# Reading a minibinder's interface with ApaG

The starting design was a 66-residue minibinder that sat with its β-sheet and C-terminal tail against the protein ApaG.

Target sequence: MSALDNSIRVEVKTEYIEQQSSPEDEKYLFSYTITIINLGEQAAKLETRHWIITDANGKTSEVQGAGVVGETPTIPPNTAYQYTSGTVLDTPFGIMYGTYGMVSESGEHFNAIIKPFRLATPGLLH

Starting binder sequence: MLDYYASKDEEEALNYLLKLIEKFKPEKIKVIGDMIYLYYGNDQYLIVFKYDEKKKEWYVYGYPLH

The binder's Pro64 and His66 made backbone hydrogen bonds with a target strand at Gly86, and its Asp43 formed a salt bridge with target Arg49. Across the sheet, binder Leu46 and Tyr63 rested on target Leu29, binder Met35 lay against target Lys27 and Val88, and binder Val48 and Tyr61 met target Gln20, in a helix.

All structures and binding effects described here came from computational prediction, not from experiments.

Each mutant was compared with the baseline, meaning the best design up to that point.

## 1. Position 64

Glutamine in place of Pro64 gave a predicted loss of affinity. The proline had touched target Val69 while its backbone bonded to target Ser85 and Gly86. The mutant could not be placed reliably, but proline's ring restricts the backbone and may have held this segment ready for pairing.

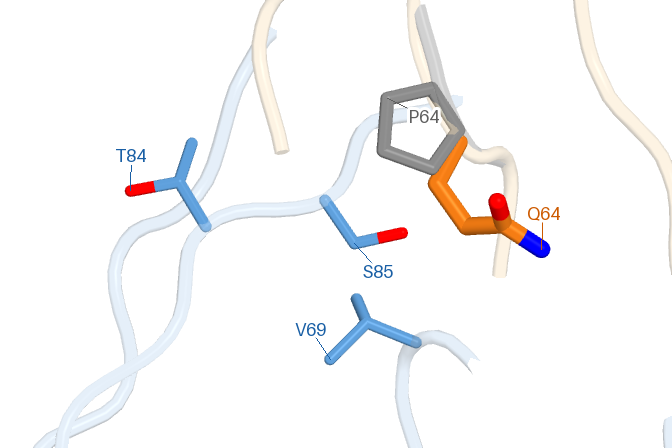
Glutamine (orange) in place of binder Pro64 (gray), with target Val69, Thr84 and Ser85 in blue. In every panel, a dashed line is a polar contact in that particular model; the description keeps to bonds found in a majority of the models.

## 2. Positions 35 and 50

With asparagine in place of Met35 and tyrosine in place of Lys50, predicted affinity fell sharply. Methionine had spanned target Lys27 and Val88, and lysine had hydrogen-bonded to the backbone of target Gln19. No dependable pose emerged, and disrupting either interaction could have been responsible.

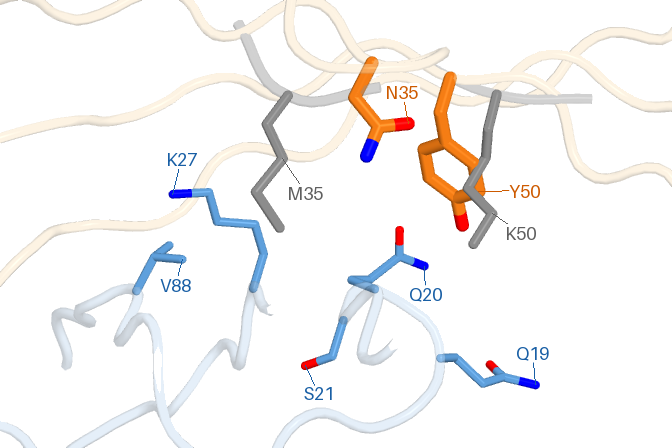
Binder Asn35 and Tyr50, overlaid on the baseline pose, near target Gln19, Lys27 and Val88.

## 3. Positions 37 and 64

Glutamate in place of Tyr37 and isoleucine in place of Pro64 brought a large predicted loss. The tyrosine had only grazed target Lys27 and Val88, whereas the proline belonged to the paired segment. That made the proline the likelier cause, although the mutant's placement was uncertain.

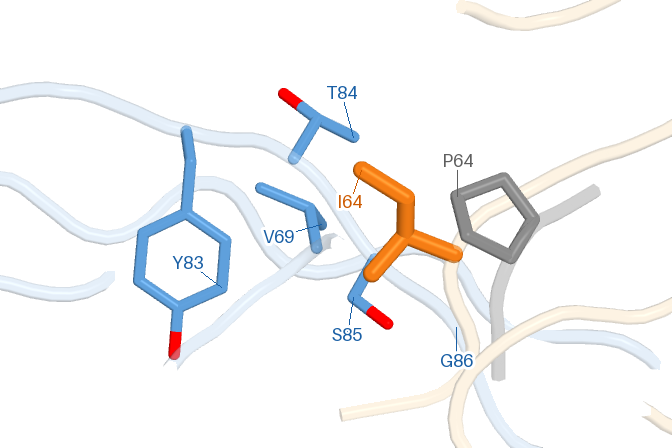
Isoleucine in place of binder Pro64, overlaid on the baseline pose, near target Val69, Ser85 and Gly86.

## 4. Positions 37 and 61

Glutamate in place of Tyr37, now with asparagine in place of Tyr61, left predicted affinity about level, and the baseline stood. The glutamate brushed target Val88, while the asparagine kept contact with target Gln20 and added a hydrogen bond to it. Neither ring seemed essential, which pointed further toward the proline in mutant 3.

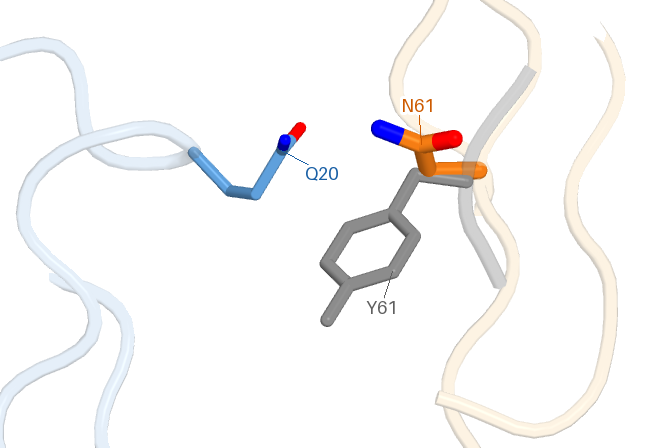
Asparagine in place of binder Tyr61, beside target Gln20.

## 5. Positions 46 and 61

Predicted affinity fell with valine in place of Leu46 and glutamate in place of Tyr61. The original residues had touched target Leu29 and Gln20, respectively. Valine is one carbon shorter than leucine and may have reached its partner poorly, but without a trustworthy pose or separate changes, the cause stayed open.

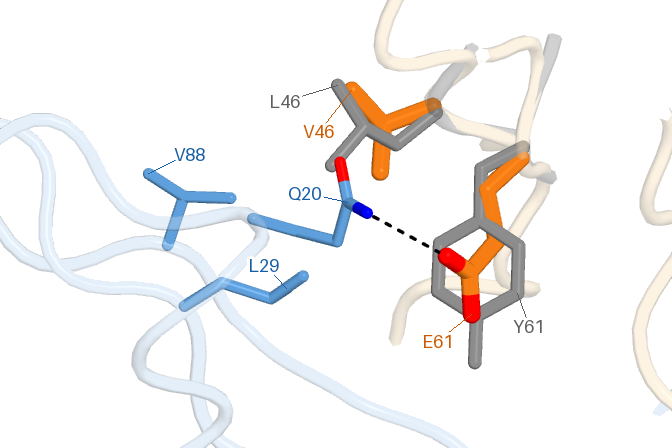
The changes to binder Val46 and Glu61, with target Gln20, Leu29 and Val88.

## 6. Positions 35 and 64

Arginine in place of Met35, together with glutamine in place of Pro64, produced a large predicted loss. The new contacts could not be assigned. Because the glutamine alone had cost less, the arginine probably added harm, perhaps by bringing a positive charge to where methionine had lain against target Lys27.

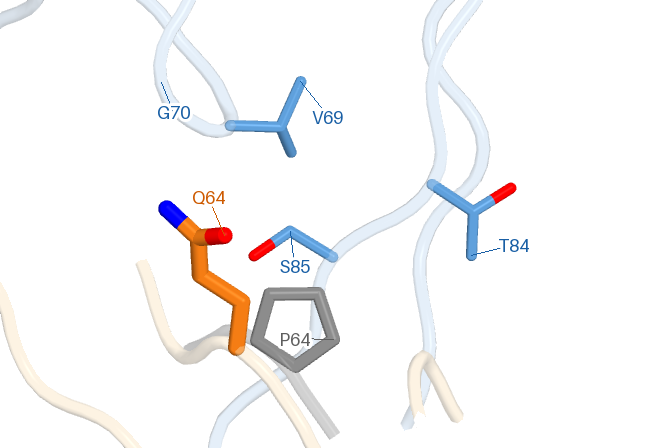
Glutamine in place of binder Pro64, near target Val69, Gly70, Thr84 and Ser85.

## 7. Positions 59 and 61

Glutamate in place of Tyr59 and alanine in place of Tyr61 gave a large predicted gain, and this mutant became the baseline. Binder Tyr59 had made no lasting contact, but the glutamate hydrogen-bonded to target Gln19, as binder Asp52 now did too. The alanine still touched target Gln20.

Carboxylates are good acceptors for a glutamine's amide hydrogens, and removing a bulky ring may have let them approach. Neither change was tested alone.

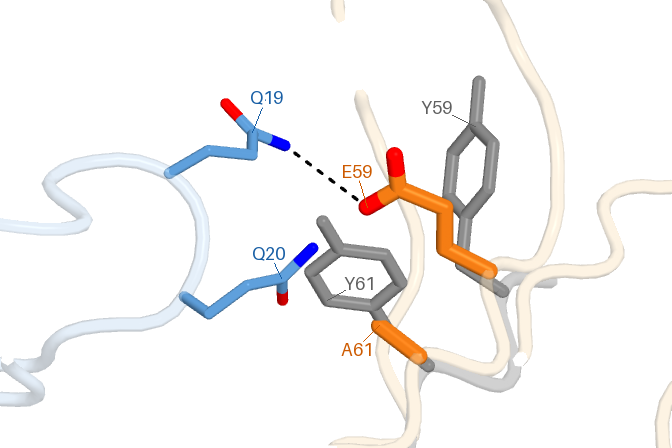
The changes to binder Glu59 and Ala61, with target Gln19 and Gln20.

## 8. Positions 48 and 63

With methionine in place of Val48 and phenylalanine in place of Tyr63, predicted affinity fell steeply. Methionine kept valine's contact with target Gln20. The tyrosine had reached target Ile17, Gln20 and Leu29, but phenylalanine met only the last.

Binder Asp52 also lost its bond to target Gln19, suggesting a disturbed fit along the helix that new contacts between binder Asn42 and target Gln64 did not offset.

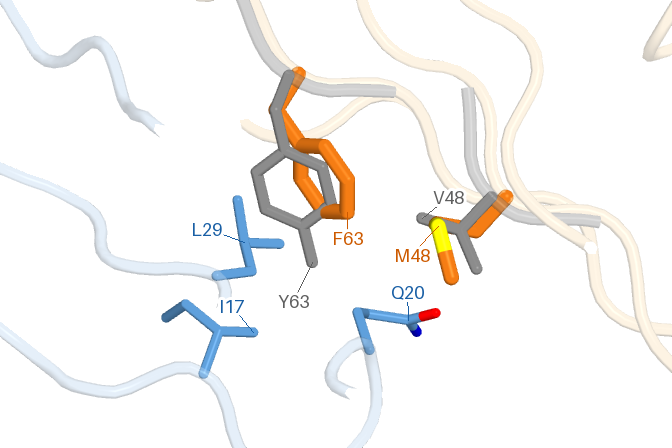
The changes to binder Met48 and Phe63, with target Ile17, Gln20 and Leu29.

## 9. Positions 61 and 65

Leucine in place of Ala61 and valine in place of Leu65 led to a large predicted loss. Alanine had sat against target Gln20, and the tail leucine against target Gly86 and Thr87. Renewed bulk at the helix or shorter reach in the tail could have mattered, but the complex was too uncertain to tell.

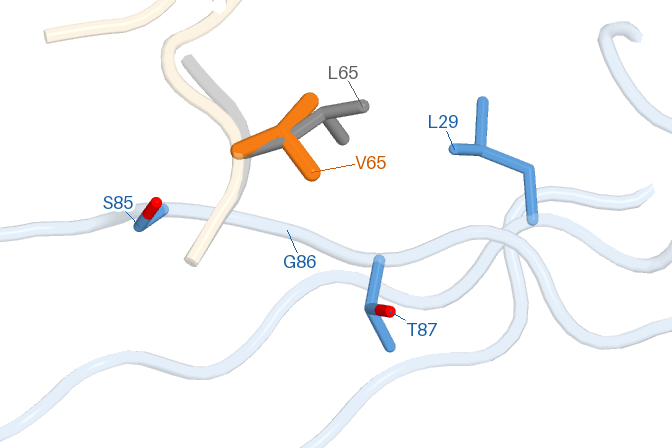
Valine in place of binder Leu65, near target Leu29, Gly86 and Thr87.

## 10. Positions 48 and 64

Methionine in place of Val48, paired with leucine in place of Pro64, made predicted affinity fall a long way. The valine had contacted target Gln20 and the proline target Val69, and no credible pose remained. Both positions had featured in earlier losses, so both may have contributed.

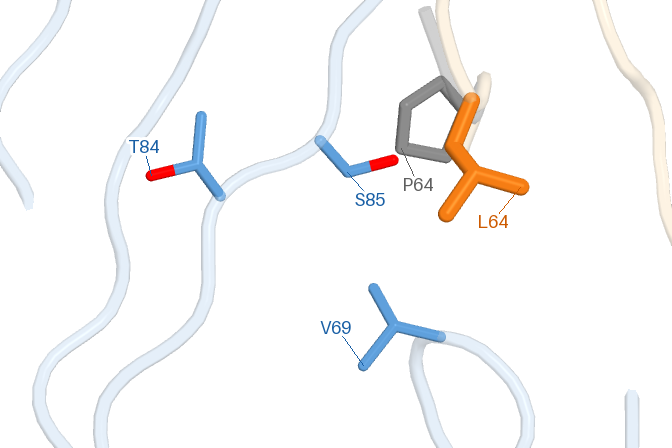
Leucine in place of binder Pro64, near target Val69, Thr84 and Ser85.

## 11. Positions 37 and 40

With phenylalanine in place of Tyr37 and arginine in place of Tyr40, predicted affinity rose, and both changes were carried forward. Phenylalanine lay against target Val88, as the baseline's tyrosine had, while neither residue at binder position 40 held a steady contact. Binder Asn42 gained packing and a hydrogen bond with target Gln64, and binder His66 lost touch with target Ile53.

A ring without a hydroxyl may suit the nonpolar valine better, though the credit could not be divided.

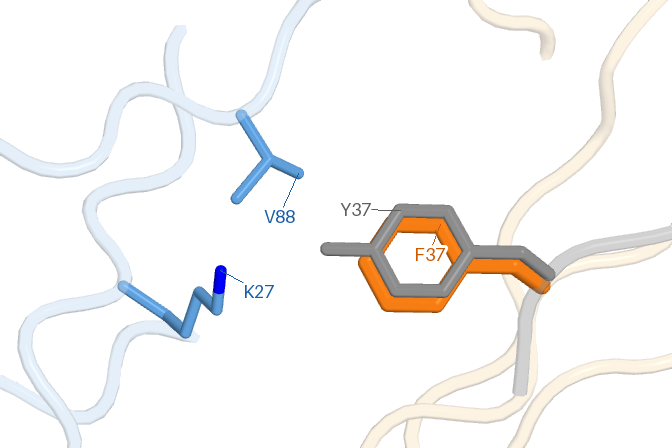
Phenylalanine in place of binder Tyr37, beside target Lys27 and Val88.

## 12. Positions 35 and 48

Serine in place of Met35 and tyrosine in place of Val48 caused a large predicted loss. Serine hydrogen-bonded to target Lys27 but gave up methionine's packing there and on target Val88. Tyrosine still met target Gln20.

Binder Ile32, Phe37 and Lys50 also lost their packing against the target. One new hydrogen bond apparently could not replace a close fit across the sheet.

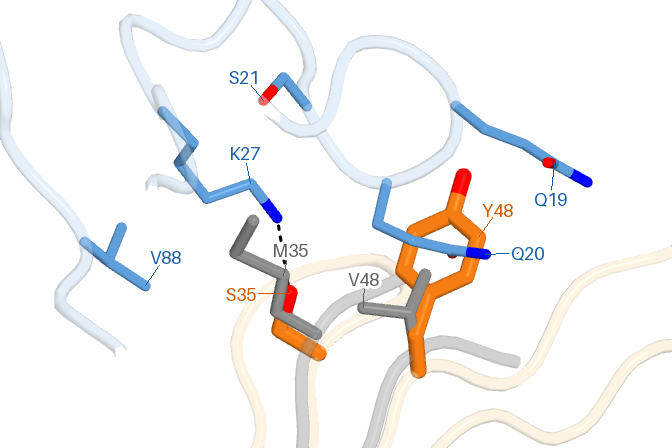
The changes to binder Ser35 and Tyr48, with target Gln19, Gln20, Lys27 and Val88.

## 13. Position 48

Glutamine in place of Val48 was enough by itself for a large predicted loss. It stayed against target Gln20 and added a hydrogen bond to that residue's backbone, yet binder Met35 came away from target Val88. Compact, β-branched valine favors strands, and a longer side chain may have shifted how the sheet sat, an idea consistent with the methionine and tyrosine mutants.

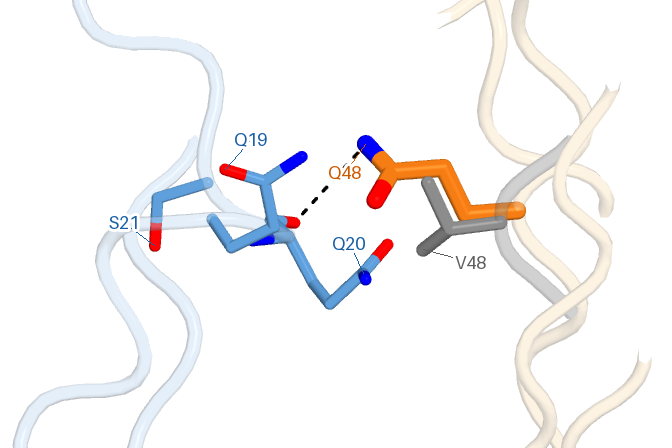
Glutamine in place of binder Val48, beside target Gln19, Gln20 and Ser21.

## 14. Position 10

Lysine in place of Glu10 yielded a predicted gain and joined the baseline. This position lay in the binder's first helix and had no stable contact with the target before or after. The change reversed a charge, but the contacts did not explain the result.

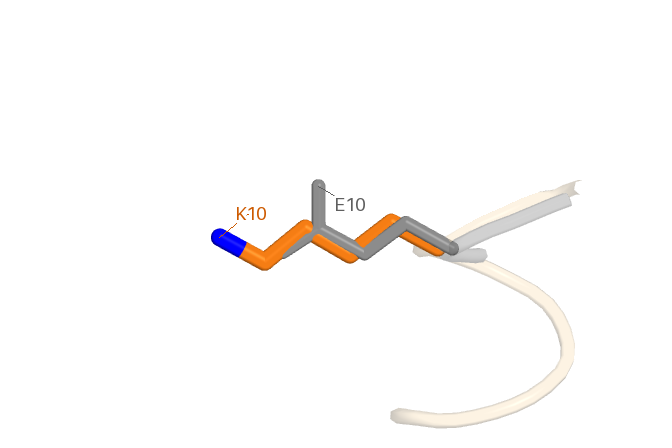
Lysine in place of binder Glu10, with no target residue near enough to draw.

## 15. Positions 42 and 59

With aspartate in place of Asn42 and tryptophan in place of Glu59, predicted affinity fell. The loop aspartate kept most of asparagine's contacts but lost the hydrogen bond to the backbone of target Gln64, plausibly because it lacks an amide donor.

Tryptophan leaned on target Gln19, whereas glutamate had by now been bonding to both target Gln19 and Gln20. Target Gln19 also lost its bond to binder Asp52 and its packing with binder Lys50. Either site could have accounted for the loss.

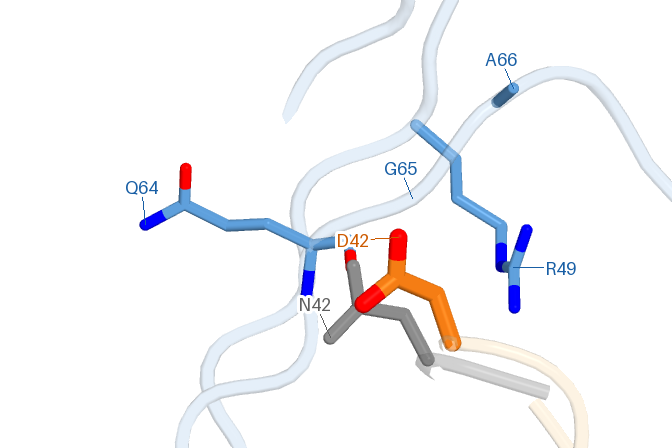
Aspartate in place of binder Asn42, near target Arg49, Gln64 and Gly65.

## 16. Positions 33 and 35

Arginine in place of Gly33 and alanine in place of Met35 resulted in a large predicted loss. The loop glycine had scarcely reached target Asp25, and arginine formed a salt bridge with it. However, alanine touched target Lys27 without reaching target Val88, and binder Ile32 parted from that lysine. The lost packing may have outweighed the new ion pair, or the loop may have needed glycine's flexibility.

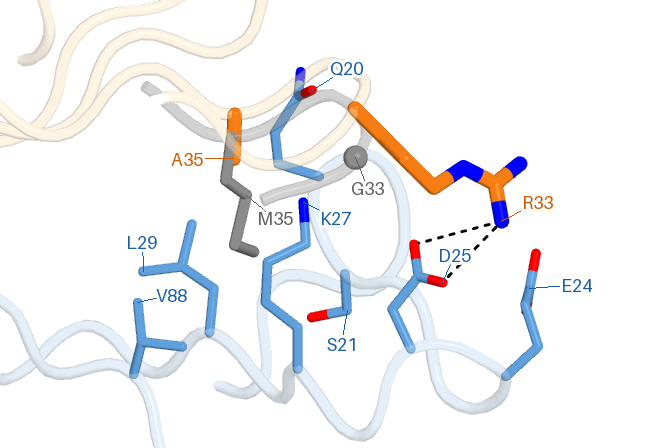
The changes to binder Arg33 and Ala35, with target Asp25, Lys27 and Val88.

## 17. Positions 46 and 63

With glycine in place of Leu46 and asparagine in place of Tyr63, predicted affinity fell heavily. Both original side chains had covered target Leu29, and the tyrosine had also met target Ile17 and Gln20. No reliable pose was found, probably because much of that nonpolar cover was gone.

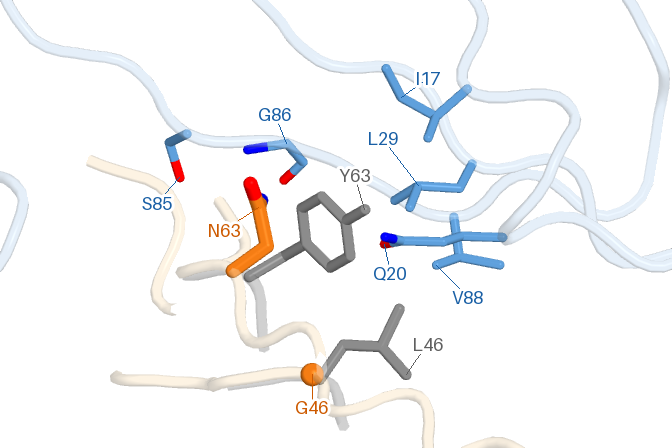
The changes to binder Gly46 and Asn63, with target Ile17, Gln20 and Leu29.

## The best design and what ApaG wants

Mutant 14 was the best overall, with a large predicted gain over the start. It carried Lys10, Phe37, Arg40, Glu59 and Ala61, and its interface was modelled with confidence.

Final binder sequence: MLDYYASKDKEEALNYLLKLIEKFKPEKIKVIGDMIFLYRGNDQYLIVFKYDEKKKEWEVAGYPLH

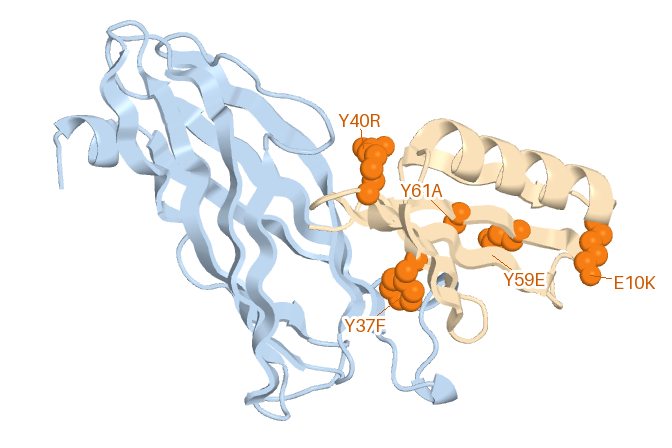
The final complex, with ApaG in pale blue, the binder in pale orange and the changed side chains as orange spheres.

The predictions favored a tail paired with the target strand around Gly86, with rigid Pro64 followed by Leu65 and His66 on the binder. Binder His66 and the salt bridge from binder Asp43 to target Arg49 persisted, though neither residue was varied.

They also favored nonpolar packing across the sheet: binder Met35 and Phe37 on target Val88, binder Leu46 and Tyr63 on target Leu29, and compact binder Val48 and Ala61 against target Gln20. Around this packing, the preferred groups were polar, with acidic binder Asp52 and Glu59 facing target Gln19 and the amide of binder Asn42 at target Gln64.

On the binder, the predictions argued against replacing Pro64, enlarging Val48, shortening Leu46, or putting a small or polar residue in place of Met35, although the last two lessons rested only on paired changes. Mutants that added a hydrogen bond or salt bridge while losing packing on target Val88 consistently had lower predicted affinity.